# Reading nanobody edits against YoeB

The target is YoeB, a bacterial endoribonuclease. The site is a stretch of sheet with an adjoining helix and loops, where hydrophobic side chains lie among charged ones.

Target sequence: MKKIAFEPEAFEQLGLWTIEDKKIFKKILELIKDIQREPFSGIGKPEALKYELQGYWSRRITDEHRLVYKVEEDLIIILSCKYHYE

Starting nanobody: EVQLVESGGGLVQPGGSLRLSCAASGFTFSAHMMYWVRQAPGKGLEWVSEISSSSGYIKYPDSVKGRFTISRDNAKNTLYLQMNSLRPEDTAVYYCAKLRISKGPIGFGYRGQGTLVTVSS

Predicted starting complex, target first:
């Protein structure tokens, strides 16, 4: 099972969701568990980012928010769990 | 507000070396994954290297692996690229970059004006 690493800003965003919207927080955890199970398919409409972002993926948290991550051999790096429209 | 300023480019002979620097301001540099990208004349952007906030994760494409080394100094808000064994095909404008995760496409929307590297005899 791949380890999960958060870039510091992404971890801050996750923590803020526990205060601002607990449903979003729980959705992010659900998405992360599904990424660990199957990084490239599953819930949240997994979508590979194009061109110079090879290896980067997104999943939908809500219409406004995305979980952006990179998949490596033993690691999943979470780069953002807030905004896609800012 | 995000500002990235590249420096260290120049003219160098094949087989030579250059060290690029990037001064960052307007964001918490130590909290972000950082990138080097380049654009050869008449070509699109090409990813050259990436480094995590702690330097614990570093990656290169095959075209530069073993010749280029990315590093960072979070205390100085500075990103570096050591380029060794340079070849004519490394000729490009090199950009320090940060991902823009906002409205519109996710990409390298935060980058400086670049520094030109010319590898020629």
């Amino acid at each position: 099972m791949k380890k999960i690493a958060f870039e510091p800003e992404a971890f801050e965003q996750l923590g803020l969701w526990t205060i601002e919207d607990k449903k979003i927080f729980k959705k992010i955890l659900e998405l992360i568990k599904d990424i660990q199970r199957e990084p490239f398919s599953g819930i949240g409409k997994p979508e590979a980012l194009k061109y110079e972002l090879q290896g980067y993926w997104s999943r939908r948290i809500t219409d406004e928010h995305r979980l952006v991550y990179k998949v490596e051999e033993d690691l999943i790096i979470i780069l953002s769990c807030k905004y896609h429209y800012e | 507000e995000v500002q990235l300023v590249e420096s260290g480019g120049g003219l160098v002979q094949p087989g030579g070396s250059l060290r690029l620097s990037c001064a960052a301001s307007g964001f918490t540099f130590s909290a972000h994954m950082m990138y080097w990208v380049r654009q050869a004349p008449g070509k699109g952007l090409e990813w050259v290297s990436e480094i995590s906030s702690s330097s614990g994760y570093i990656k290169y494409p095959d075209s530069v692996k073993g010749r280029f080394t990315i590093s960072r100094d979070n205390a100085k808000n500075t990103l570096y690229l050591q380029m060794n064994s340079l070849r004519p095909e490394d000729t490009a404008v090199y950009y320090c970059a940060k991902l823009r995760i906002s409205k519109g496409p996710i990409g390298f929307g935060y980058r400086g004006q670049g520094t030109l590297v010319t590898v020629s005899s």

Residues are numbered sequentially along each chain, not by an antibody scheme. All structures and effects on binding are computed rather than measured, so they may be mistaken. Each variant is made from, and compared with, the running best, initially the starting nanobody.

## 1. G104L

Problem: What does G104L do in CDR3?

Solution: Predicted affinity is lower. The binder's Gly104 has no steady target contact, yet the leucine variant cannot be placed confidently. Contacts do not explain this; perhaps the loop needs glycine's flexibility. Glycine stays.

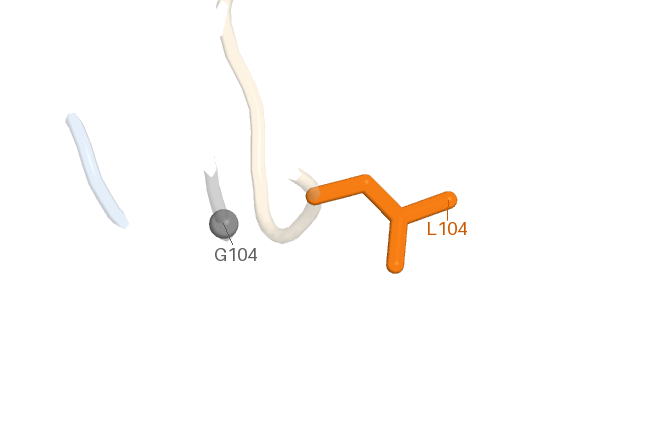
G104L laid onto the earlier pose, old residue gray and new orange, with no target residue (blue in other close-ups) near enough to draw. These views use one predicted model apiece and draw its polar contacts as dashes; the description keeps to bonds found in a majority of the models.

## 2. K103F

Problem: Next door, how does K103F fare?

Solution: It lowers predicted affinity, so lysine stays. Lys103 rests against the target's Tyr85, whereas phenylalanine leaves the binding arrangement uncertain. A flexible, charged chain may suit this spot better than a rigid ring.

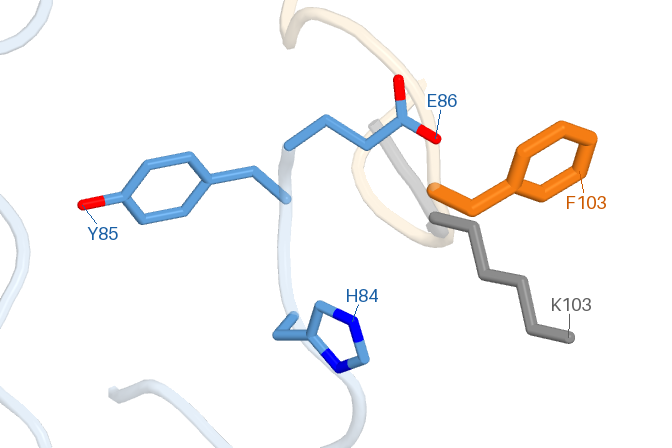
K103F with target His84, Tyr85 and Glu86.

## 3. S53Y

Problem: What follows from S53Y in CDR2?

Solution: Predicted affinity is lower. The binder's Ser53 hydrogen-bonds to target Glu7, through both backbone and side chain, and lies against Pro8. Tyrosine yields no reliable pose, probably because it is too large for this close approach. Serine remains.

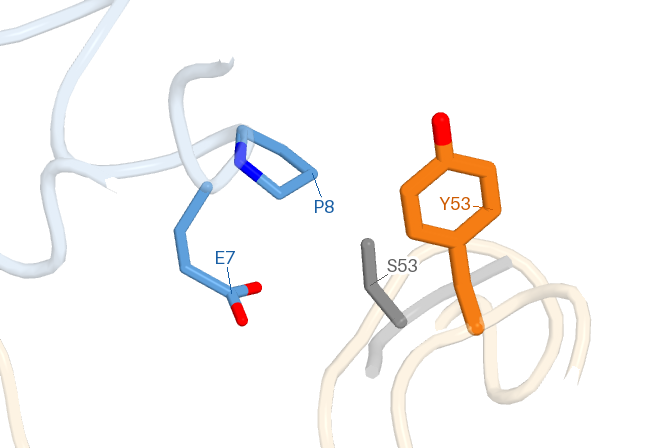
S53Y with target Glu7 and Pro8.

## 4. G107Y

Problem: G107Y puts a ring into CDR3. What happens?

Solution: Predicted affinity is higher, and this variant becomes the running best. Glycine and tyrosine both only graze target Leu53, so direct contact explains little. The binder's framework Trp47 gains contact with target Glu52, which may reflect a small repositioning.

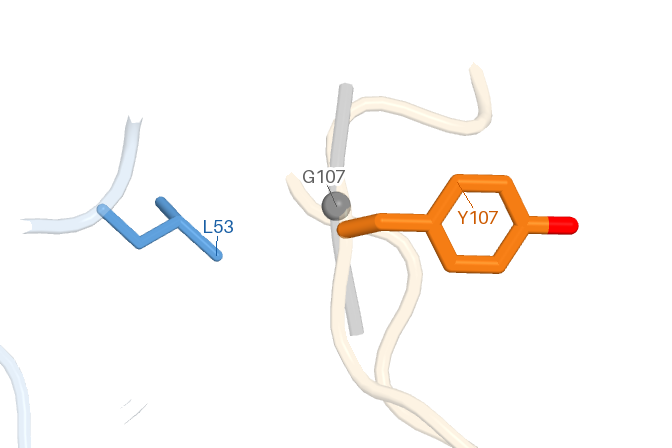
G107Y with target Leu53.

## 5. H32G

Problem: What comes of removing a CDR1 side chain with H32G?

Solution: Predicted affinity is much higher, and the edit is carried forward. His32 packs against target Glu9, while glycine merely brushes Glu7 and Glu9. Other binder residues step in: Ala31 meets Glu9, Met33 packs against Glu7, and Lys98 forms a salt bridge with Glu9.

Histidine plausibly obstructs a closer fit to these glutamates. The gain comes despite lost packing of binder Trp47 against target Glu52 and binder Ile101 against target Ser80.

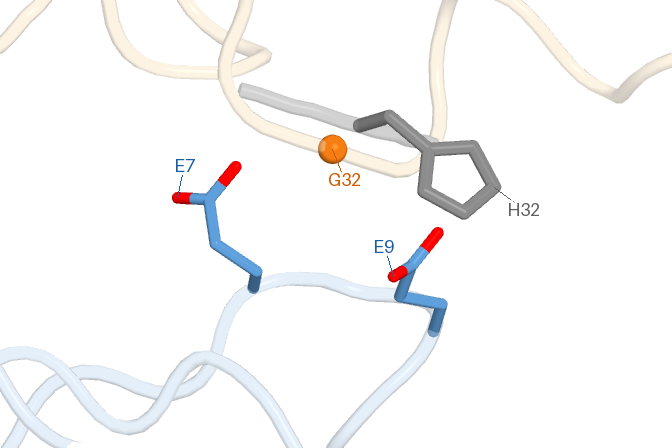
H32G with target Glu7 and Glu9.

## 6. F108L

Problem: How does F108L, aromatic to aliphatic in CDR3, compare?

Solution: The variant has higher predicted affinity and takes over as the running best. Both side chains sit against target Glu52 and Leu53. With the partners unchanged, a better fit for leucine's shape is only an inference.

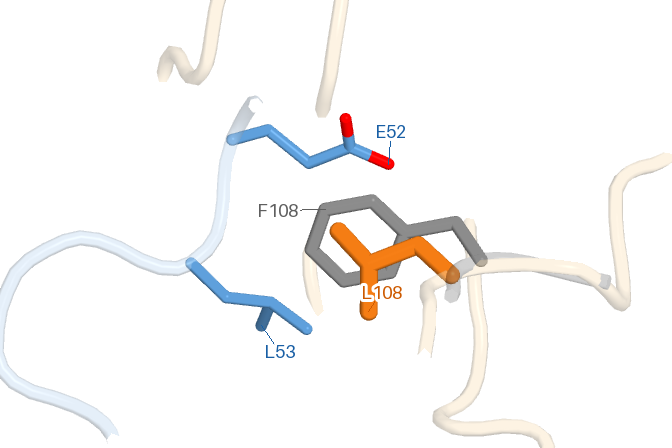
F108L with target Glu52 and Leu53.

## 7. I101V

Problem: I101V trims one carbon from CDR3. What is the effect?

Solution: Predicted affinity is about the same, and isoleucine stays. Valine keeps the contact with target Val68 and adds a backbone-to-backbone hydrogen bond with His84, but binder Met33 stops packing against target Glu7. The changes may cancel.

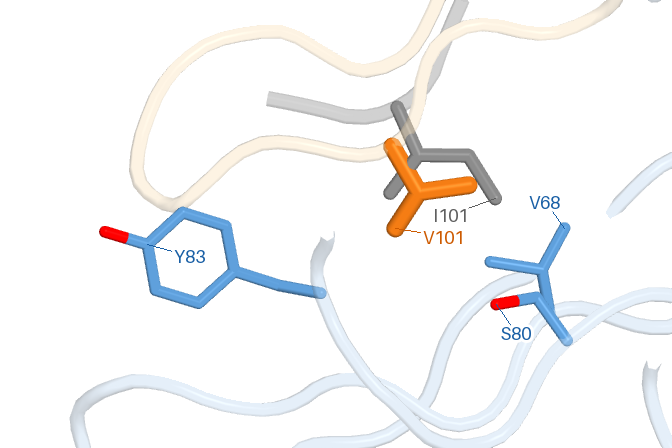
I101V with target Val68, Ser80 and Tyr83.

## 8. Y35T

Problem: What does Y35T do in CDR1?

Solution: Predicted affinity drops, so tyrosine is retained. Tyr35 packs against and hydrogen-bonds to target Tyr56, which threonine scarcely reaches. Surrounding contacts shuffle: among other changes, binder Leu45 gains target Glu52, while binder Tyr57 loses its hydrogen bond to target Lys70. A hydroxyl apparently needs the ring's reach here.

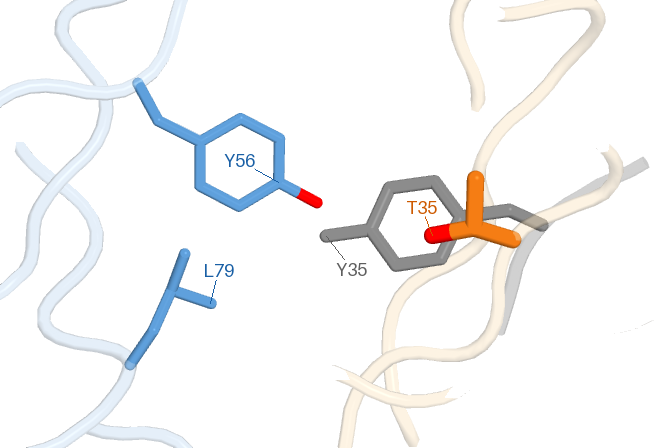
Y35T with target Tyr56 and Leu79.

## 9. A31Y

Problem: And A31Y, which enlarges a CDR1 side chain?

Solution: Higher predicted affinity makes this the new running best. Tyrosine preserves alanine's packing and backbone hydrogen bond with target Glu9, and also lies against Pro8. Rings often pack well on proline, a likely source of the gain.

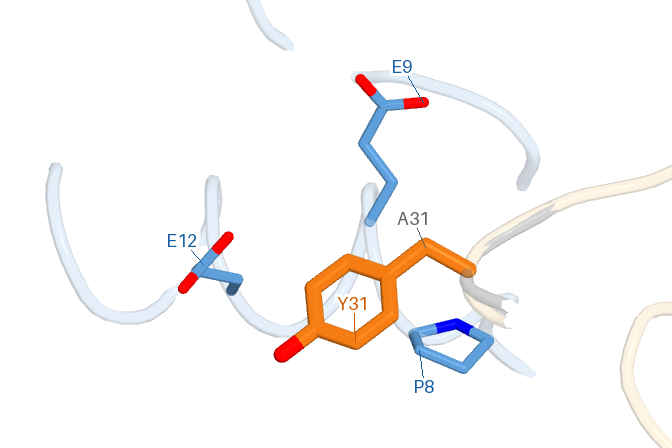
A31Y with target Pro8, Glu9 and Glu12.

## 10. I101V

Problem: With the binder's Tyr31 in place, how does I101V fare?

Solution: Predicted affinity is again essentially unchanged. Here isoleucine only skims target Val68, Ser80 and Tyr83. Valine packs against Val68 and bonds to the His84 backbone, while binder Met33 again loses its packing on target Glu7. The running best stands.

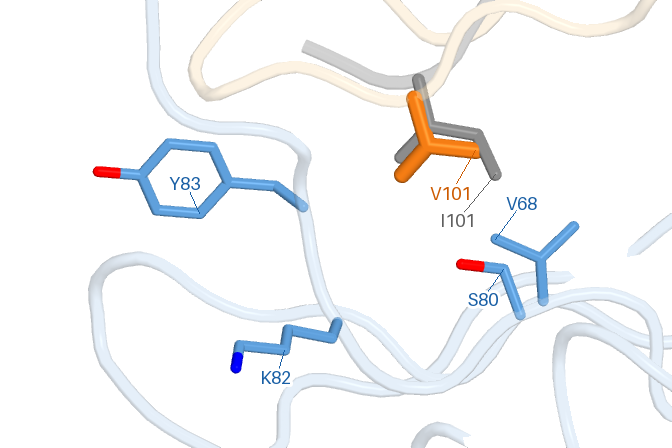
I101V with target Val68, Ser80, Lys82 and Tyr83.

## 11. L108I

Problem: L108I moves a branch point in CDR3. What results?

Solution: Predicted affinity is lower, and leucine stays. Leucine covers target Glu52 and Leu53, but isoleucine keeps only Leu53, and binder Ile106 loses target Val68. Since the two are isomers, shape is the likely cause.

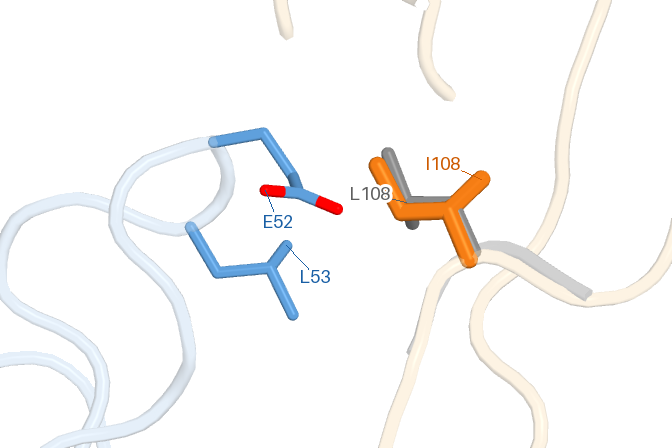
L108I with target Glu52 and Leu53.

## 12. E50F

Problem: What if E50F swaps a CDR2 acid for a ring?

Solution: Predicted affinity is far lower. The binder's Glu50 packs against and hydrogen-bonds to target Tyr56 and forms a salt bridge with Lys70, though it sits near the like-charged Glu72. Phenylalanine can make neither polar bond, and no dependable pose emerges. Glutamate stays.

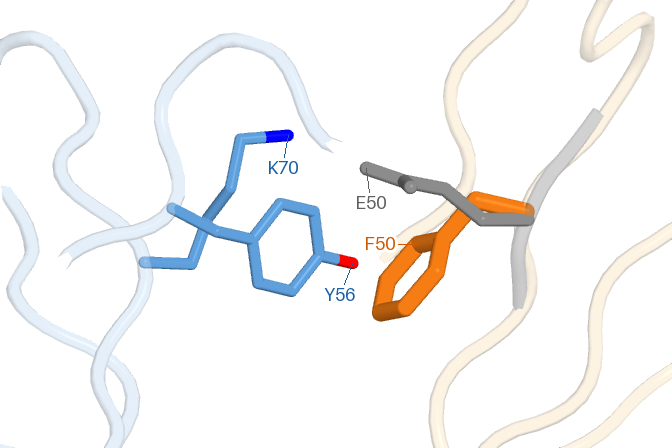
E50F laid onto the earlier pose, with target Tyr56 and Lys70.

## 13. I106V

Problem: How does CDR3 respond to I106V?

Solution: The edit lowers predicted affinity and is set aside. Ile106 spans target Leu49, Arg66 and Val68, whereas valine misses Arg66. Binder Lys103 gains a backbone hydrogen bond to that arginine, but this seemingly cannot replace the packing.

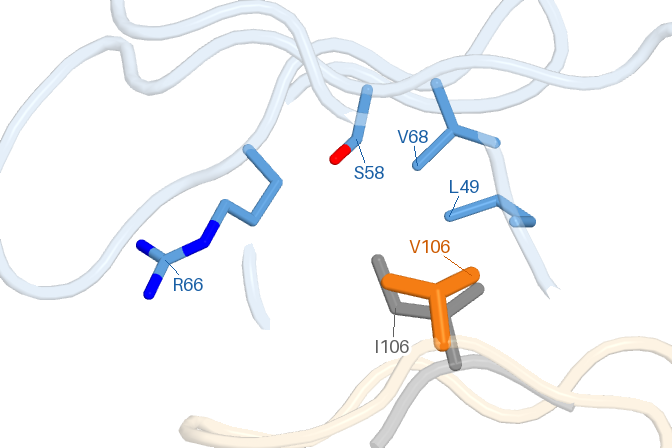
I106V with target Leu49, Ser58, Arg66 and Val68.

## 14. Y31S

Problem: Back in CDR1, what does Y31S bring?

Solution: Predicted affinity is lower, so tyrosine remains. Serine keeps the backbone bond and packing with target Glu9 but gives up Pro8. Alanine lacks that contact too, which supports the idea that covering the proline matters.

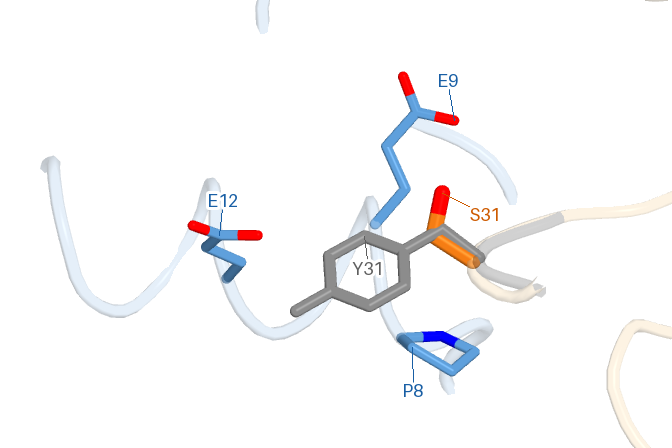
Y31S with target Pro8, Glu9 and Glu12.

## 15. E50M

Problem: What about E50M, a flexible, neutral chain in CDR2?

Solution: The variant has much lower predicted affinity and is dropped. Methionine cannot reproduce glutamate's bonds to target Tyr56 and Lys70, and the complex is not modelled with confidence. Two differently shaped nonpolar residues now fare alike, pointing to lost polar bonds more than bulk.

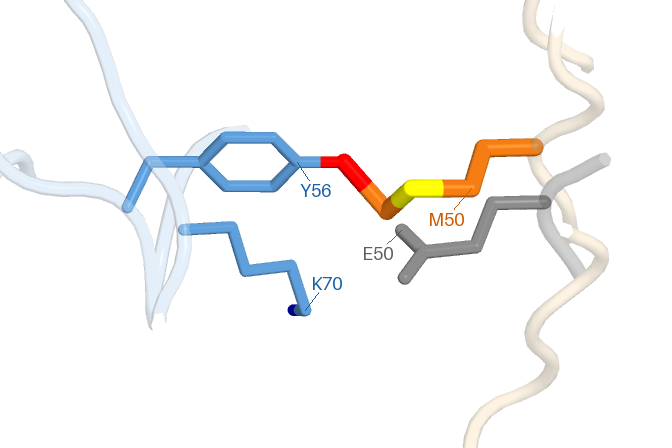
E50M with target Tyr56 and Lys70.

## 16. K103R

Problem: K103R exchanges one CDR3 base for another. What changes?

Solution: Predicted affinity holds roughly level, and lysine is kept. In the running best, Lys103 lies against target Glu64 and Tyr83; arginine retains only Tyr83. Set beside phenylalanine, this suggests that either long, positive chain will serve.

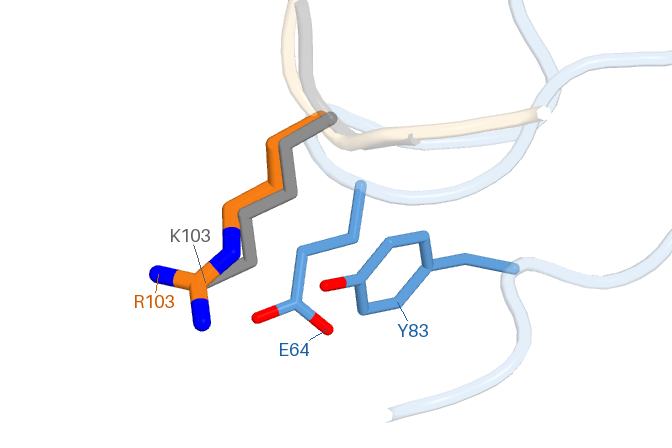
K103R with target Glu64 and Tyr83.

## 17. L108M

Problem: How does the unbranched chain of L108M do in CDR3?

Solution: Predicted affinity comes out lower, leaving leucine in place. Both residues contact target Glu52 and Leu53, but with methionine, binder Leu99 loses target Leu79 and binder Ile106 loses target Val68. Leucine may help seat the rest of the loop.

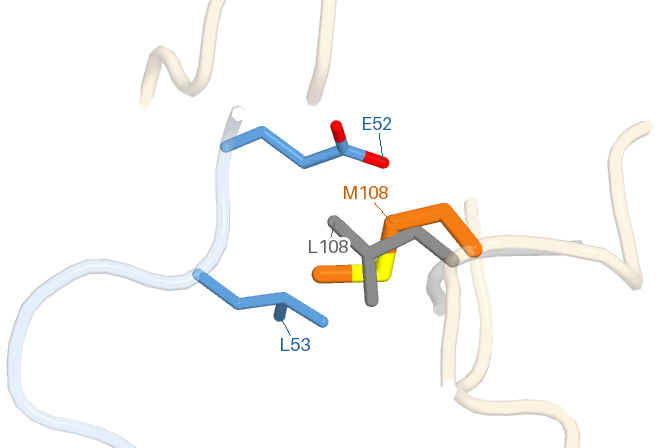
L108M with target Glu52 and Leu53.

## 18. Y57T

Problem: What is the effect of Y57T in CDR2?

Solution: Predicted affinity is far lower, and tyrosine stays. Tyr57 hydrogen-bonds to target Lys70 and Glu72 and packs against Glu72 and Ile77. Threonine keeps only Ile77, presumably being too short to reach the charged pair.

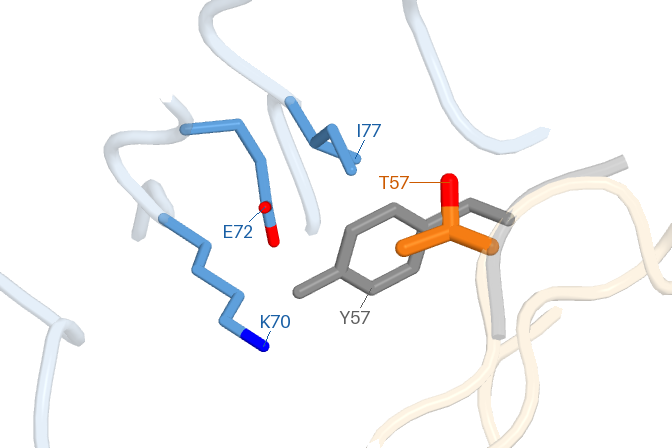
Y57T with target Lys70, Glu72 and Ile77.

## What YoeB wants from a binder

The overall best design carries A31Y, H32G, G107Y and F108L. Its predicted affinity is much higher than the starting nanobody's, and its interface is modelled with confidence.

Final nanobody: EVQLVESGGGLVQPGGSLRLSCAASGFTFSYGMMYWVRQAPGKGLEWVSEISSSSGYIKYPDSVKGRFTISRDNAKNTLYLQMNSLRPEDTAVYYCAKLRISKGPIYLGYRGQGTLVTVSS

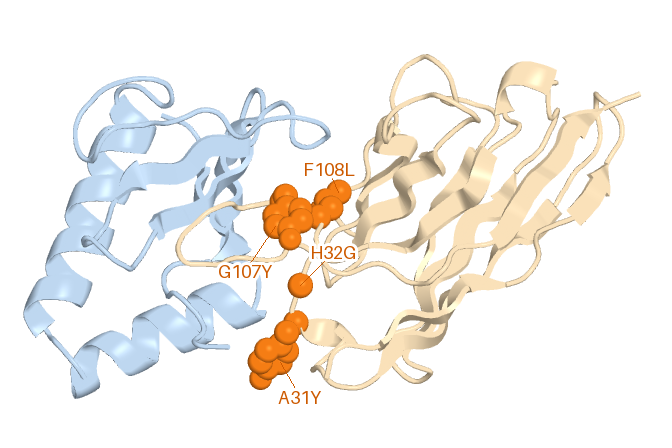
The final complex, target pale blue and binder pale orange, with side chains that differ from the start as orange spheres.

The predictions favor a polar core in which binder Tyr35, Glu50 and Tyr57 bond to target Tyr56, Lys70 and Glu72. Against the target's Glu7 to Glu9 stretch, they favor small residues at binder positions 32 and 53, and a ring at 31 that covers Pro8. In CDR3 they favor a long, positive chain at 103, glycine at 104, tyrosine at 107, and particular aliphatic shapes: isoleucine at 106 and leucine at 108. Position 101 accepts isoleucine or valine.

By the same predictions, the things to avoid in the binder are nonpolar replacements for Glu50, short replacements for the tyrosines at 31, 35 and 57, and bulk at 32, 53 or 104. At 106 and 108, even conservative swaps lower predicted affinity.